Designing a minibinder against HypA

The target is the hydrogenase maturation factor HypA from Sutterellaceae.

Target sequence: MHELSIAEGIIDIVERTARANNVRRVKRVEAAVGELAAVDPAALFFAWESVRKGGPADAAELVLTPVPGAAWCHTCAETVPLHRYGDPCPKCGGYQMTATGGDELKVTGIVEALDEEANEPAEPDGKSESADGLP

Starting binder: SPSAFDLPKNGGRLSRASFERILRVLDEMLEEARRAGDPARTRKVEDFIAYVRRMMREWLEEQRAQQ

Predicted structure:
Amino acid sequence: MHELSIAEGIIDIVERTARANNVRRVKRVEAAVGELAAVDPAALFFAWESVRKGGPADAAELVLTPVPGAAWCHTCAETVPLHRYGDPCPKCGGYQMTATGGDELKVTGIVEALDEEANEPAEPDGKSESADGLP
Amino acid sequence: SPSAFDLPKNGGRLSRASFERILRVLDEMLEEARRAGDPARTRKVEDFIAYVRRMMREWLEEQRAQQ
């Protein structure tokens, strides 16, 4: 559900933006994905390949920029890494924390293809990804 | 370039039509992988089809539970 609906949200934004700016072909879509958003990149790339078909982003590469998780620990009075909601503070072991970064889920860039580039097929998403594959 | 846009975290734009369209595209990708003689990609596409069907089933259960 999560990755599939994220991909639908991305394509909705891309198609509306392309229409509004008279962009005929999109070469690349850039998205910031926070560590705390719990997104599986392999699942998202497969979802992207299916949802992008039939529009201006039909051949567009999806590029993900991870955003590290961070929280303010109220006990330690400092920012600490937070890799997953519910993890303890790495310094004090407590749970009195407020997330301060890493829940981002947003499109940060849409790159228009040049006329010559508009005819190139997109590379399958995950090709340059050495992260875990999904089933 | 356009400004950054937040995405809905709950993905509230899925519908039955969305799932059916995605499965049609995945069926085409499966045929392409088989035609290309690429068994690793064929398996990945088959696994993703199973994933999407599971997600559709869970989505339908969620719709009934909200009634």

All structures and effects here are computed, not measured, and come from comparing predicted interfaces.

What does L14Y/F48M do to the starting binder? Predicted binding is weaker. The swaps put an aromatic ring in a binder loop and remove one from helix 2. Neither design can be placed reliably on the target, so contacts offer no explanation. The start remains the baseline.

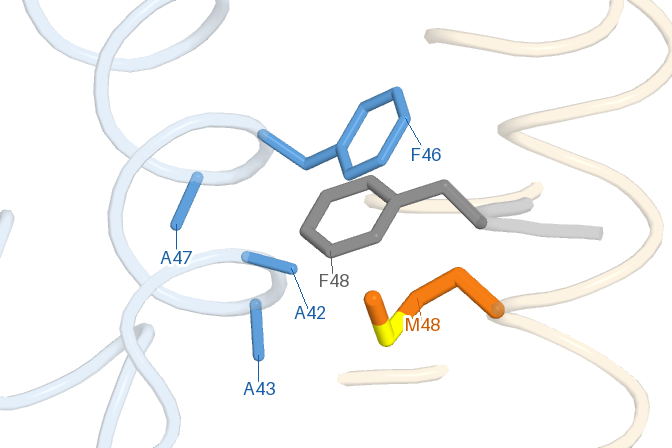
F48M near target F46 and A47, with the old side chain gray, the new one orange and target residues blue. Throughout, dashed lines are the polar contacts of just the one model drawn; some don't hold up in repeat predictions, and the text doesn't count them.

How does L7I/S18K fare? Predicted affinity increases, and this candidate becomes the baseline. The binder now has a defined position. Its loop residue I7 nestles against target I6, G9, I10, L105, K106 and V107 and forms a backbone hydrogen bond with L105. On helix 1, K18 makes salt bridges with target E8 and D12. A beta-branched side chain plausibly suits pairing with a strand, and lysine complements the acidic patch, but the two effects cannot be separated.

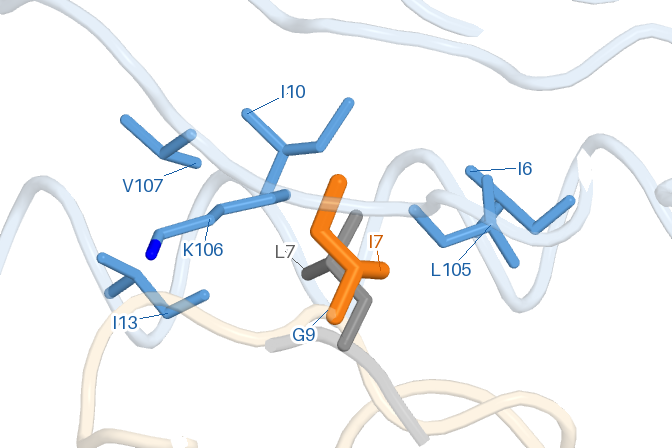
L7I among target I6, I10, L105 and V107.

What about G12R/R13K/V25T? It is expected to hurt, and the binding mode becomes uncertain. In the baseline, binder G12 and R13 hydrogen-bond through their backbones to target S5 and D12, while V25 rests against target S50 and K53. Replacing glycine may crowd or reshape the loop, though any of the swaps could contribute.

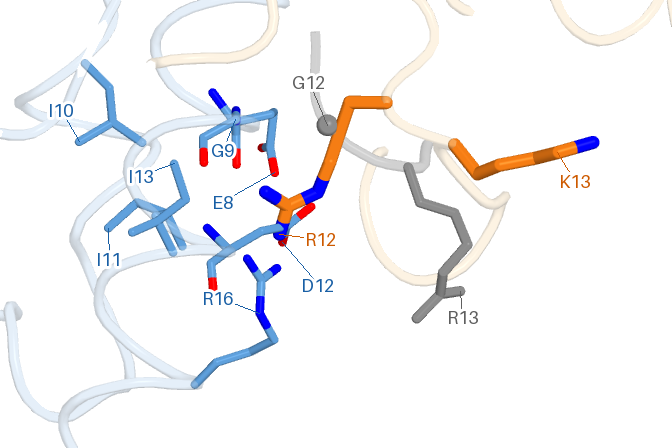
G12R/R13K laid onto the earlier pose, near target E8, D12 and R16.

Does L14Y/V45T/F48L change the prediction? It scores above the baseline and replaces it. Binder Y14 lies against target E8, as leucine did. On helix 2, T45 only grazes target F46, which valine contacted more fully, and L48 meets target M1 and F46 where phenylalanine met F46 and A47. Binder R41 also gains contact with F46. Helix 2 may sit better around that ring, but no single swap can take the credit.

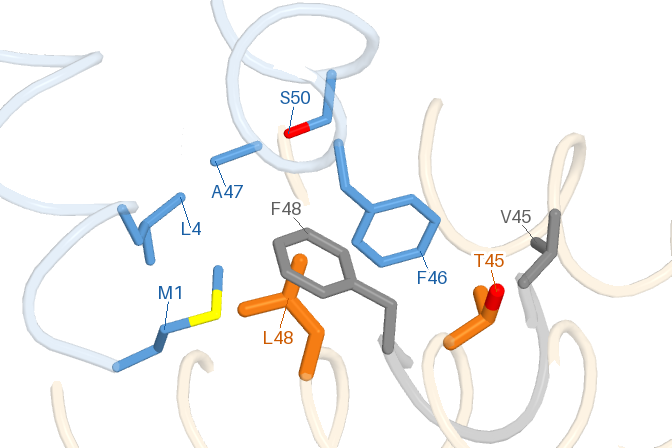
F48L/V45T near target M1, F46 and A47.

What follows from N10H/R21Y? Predicted binding is much weaker, with no dependable placement. Binder N10 only brushed target S5, whereas R21 on helix 1 hydrogen-bonded to the backbone of target K53. Tyrosine lacks arginine's charge and flexible reach, making that bond the likelier loss.

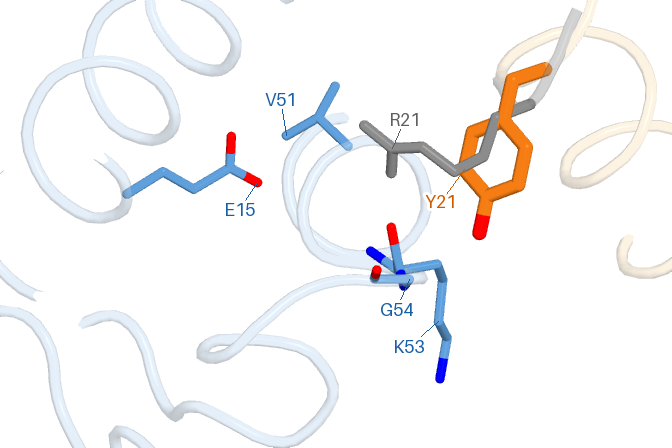
R21Y near target E15, V51 and K53.

How does D6W/R41V compare? It scores far below the baseline, and the pose is unresolved. The binder's loop residue D6 had only glancing contact with target I13, L105 and K106. R41 lay against target F46 and formed a salt bridge with E49, which short, uncharged valine cannot do. The bulky tryptophan may add to the cost.

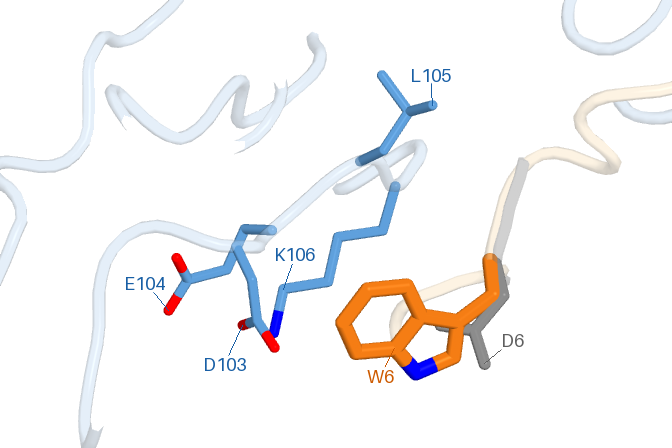
D6W beside target E104, L105 and K106.

What is the effect of S1G/Y51L? Predicted binding is about the same, so the baseline stays. Binder position 1 has no stable contact either way. On helix 2, L51 still touches target M1 but gives up tyrosine's hydrogen bond to the M1 backbone and its contact with target L4. Binder L48 also loses M1, while Y14 gains a hydrogen bond to target S5 and M55 reaches L4. These exchanges may cancel out.

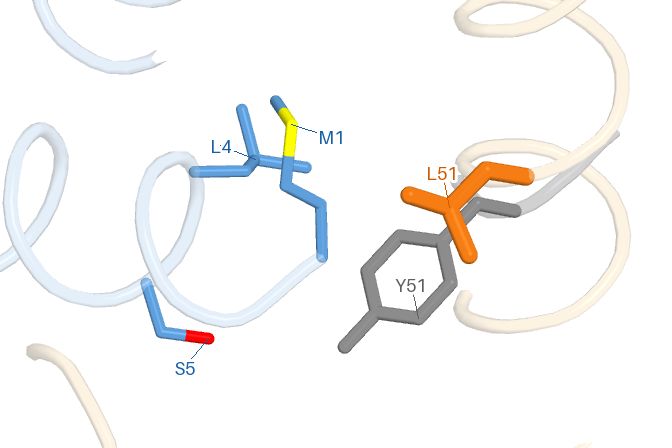
Y51L near target M1, L4 and S5.

And I7L/G12E/R41F? The combination is predicted to be highly damaging, leaving no clear binding mode. It reshapes the side chain lodged between target I6, I10 and L105, brings a negative charge near target E8 and D12, and removes the binder's salt bridge to target E49. Each is a plausible cause.

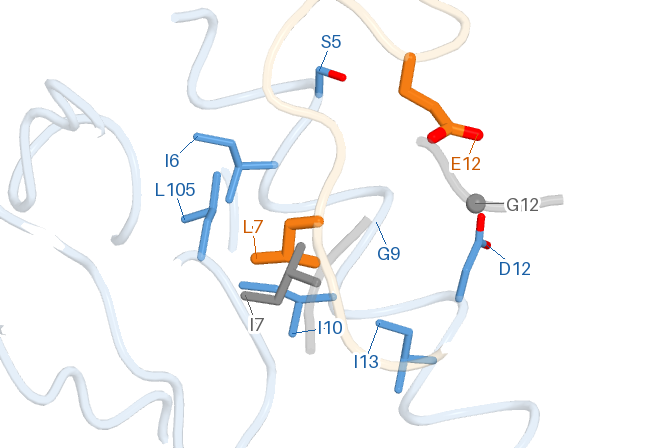
I7L/G12E near target I6, I10, D12 and L105.

Where does S3T/L26M land? Predicted affinity decreases sharply, and the binder's position is no longer certain. Its S3 only skimmed target K106, and L26 on helix 1 leaned on target S50. Both swaps are conservative, and these contacts do not explain so large a drop.

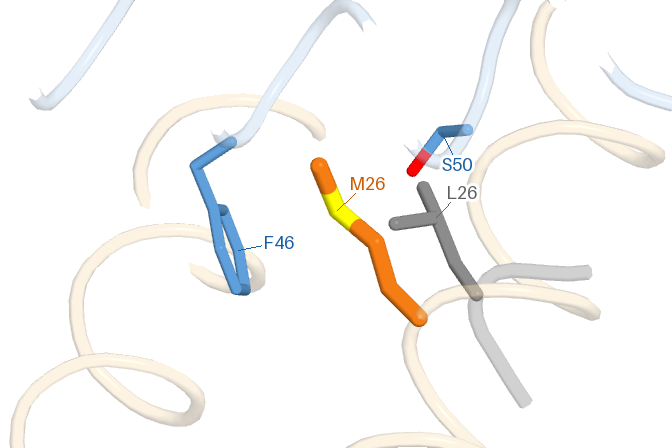
L26M near target F46 and S50.

What happens with F5L/M29R? Predicted binding is far weaker, without a trustworthy pose. The binder's loop residue F5 covered target I13 and V107 and shared a backbone hydrogen bond with V107. M29 on helix 1 lay across target F46, E49 and S50. Leucine offers less hydrophobic surface, and arginine's charge may fit poorly beside F46 even with E49 nearby.

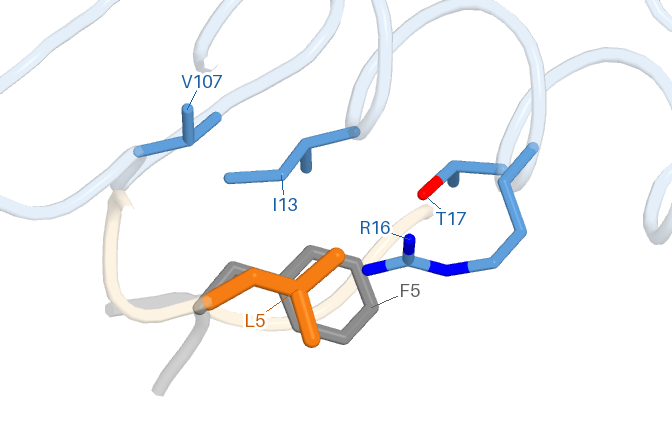
F5L near target I13, T17 and V107.

How is S1Q/I7W/M29R judged? It is expected to hurt badly, and its placement is unreliable. Binder S1 had no lasting contact to lose. Tryptophan is probably too large for the space I7 fills beside target I6 and I10, though M29R again alters the contact with target F46 and may share the blame.

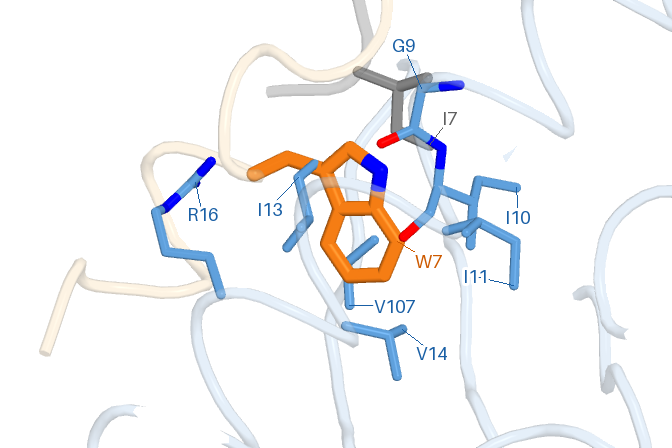
I7W laid onto the earlier pose, near target G9, I10, I13 and V107.

What comes of K9P/Y51V? Predicted binding is stronger, making this the new baseline. Binder K9 rested on target L105, whereas P9 lightly touches H2, S5, I6 and L105. V51 retains target M1 but loses the hydrogen bond and the L4 contact. Elsewhere, binder Y14 hydrogen-bonds to target S5, R21 bonds to the backbone of target V51, M55 meets target L4, and R41 leaves F46. Proline may steady the loop, an appealing inference because shrinking Y51 earlier brought no net gain, but it is not tested alone.

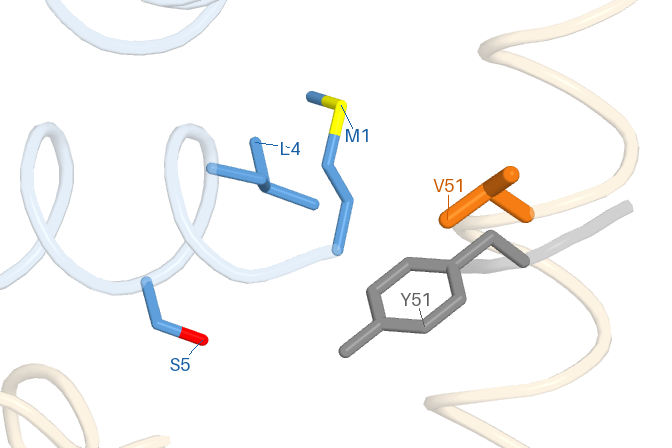
Y51V near target M1, L4 and S5.

What if I7L/V51Y restores two starting residues? The candidate falls far below the baseline and cannot be docked with confidence. Binder V51 touched only target M1, and tyrosine has occupied that position in well-defined complexes. Suspicion therefore falls on position 7, where the site around target I10 and L105 seems to distinguish isoleucine from its isomer leucine.

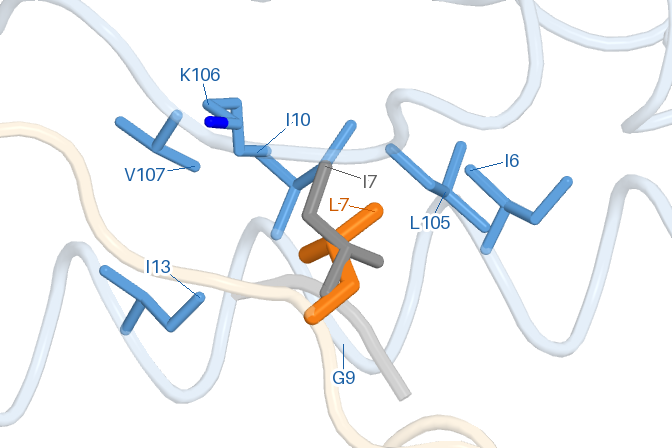
I7L among target I6, I10, L105 and V107.

How does A4L/L26K perform? Predicted affinity drops steeply, and the pose becomes doubtful. Binder A4 hydrogen-bonded through its backbone to target R16, and L26 sat against target S50. With methionine also appearing in a large loss, position 26 may need leucine's particular shape, although neither replacement is isolated.

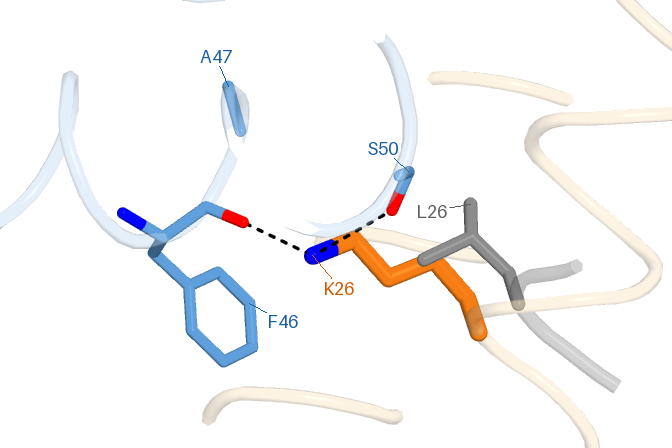
L26K near target F46, A47 and S50.

What does F5H/R21A bring? Predicted binding is much weaker. Binder H5 keeps the backbone hydrogen bond to target V107 but loses phenylalanine's packing against I13, K106 and V107. A21 has no steady contact, where arginine bonded to the backbones of target V51 and K53. The strand pairing survives, which suggests that it needs support from side chains.

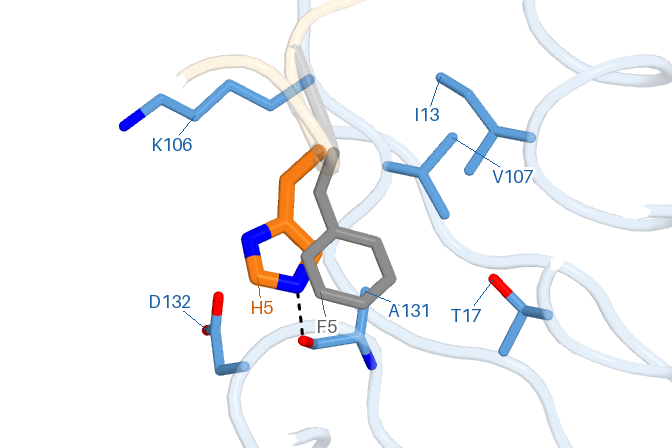
F5H near target I13, K106 and V107.

How does D6Y/I7W/I22L measure up? It is predicted to be very damaging, and the binder shifts. Its W7 reaches only target I6 and G9, losing I10, the L105 to V107 stretch and the backbone hydrogen bond. Y6 just brushes target I13, and Y14 loses its bond to target S5. L22 sits more firmly on target S50 and V51 than isoleucine did, and R41 regains target F46, but neither compensates. The oversized ring at position 7 probably pushes the loop off the strand.

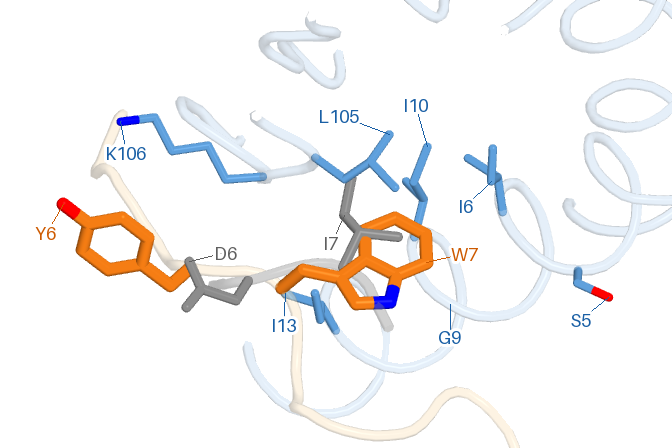
I7W/D6Y near target I6, G9 and L105.

What is the result of F5W/V25A? It is predicted to be advantageous and is carried forward. Binder W5 keeps target I13, V107 and the backbone hydrogen bond, trading contact with K106 for T17. A25 still meets target S50 and K53. Binder R21 gains a salt bridge with target E15, while binder V51 loses target M1. The larger ring may cover more hydrophobic surface and alanine may let helix 1 settle closer, but their shares are unknown.

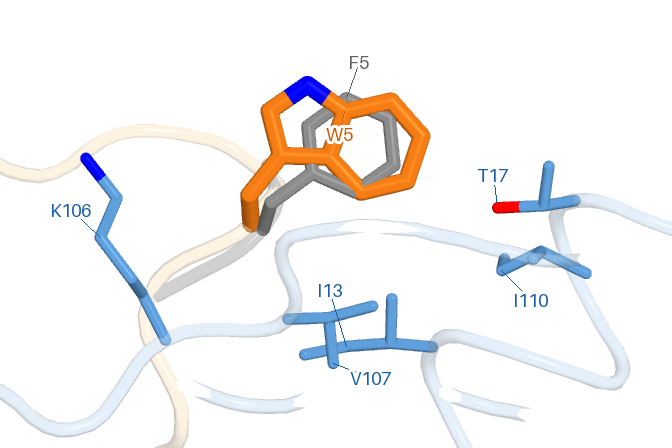
F5W near target I13, T17 and V107.

This last candidate is the best overall, with a confidently modelled interface and far stronger predicted binding than the start. It carries F5W/L7I/K9P/L14Y/S18K/V25A/V45T/F48L/Y51V.

Final binder: SPSAWDIPPNGGRYSRAKFERILRALDEMLEEARRAGDPARTRKTEDLIAVVRRMMREWLEEQRAQQ

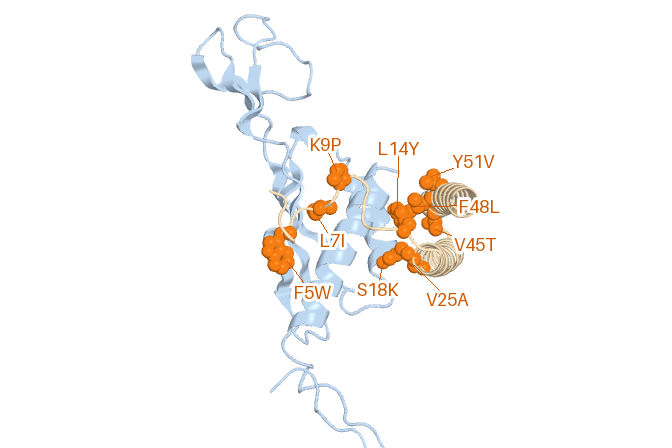
The final complex, with the target pale blue, the binder pale orange and side chains that differ from the start as orange spheres.

Although no swap is tested alone, the predictions favor a binder loop that pairs with the target strand at L105 and V107. It is anchored by isoleucine at binder position 7 and a large hydrophobic ring at position 5, over target I13 and T17. On helix 1, they favor positive side chains, with K18 facing target E8 and D12, and R21 reaching target E15 and the V51 and K53 backbones. Binder I22, a small residue at 25, L26 and M29 cover the target surface from F46 to K53. On helix 2, R41 pairs with target E49, K44 and L48 flank target F46, and M55 meets target L4, while position 51 needs no aromatic ring.

The predictions argue against leucine or tryptophan at binder position 7, smaller side chains at 5, charged residues at 12, 26 or 29, and removing the arginines at 21 and 41.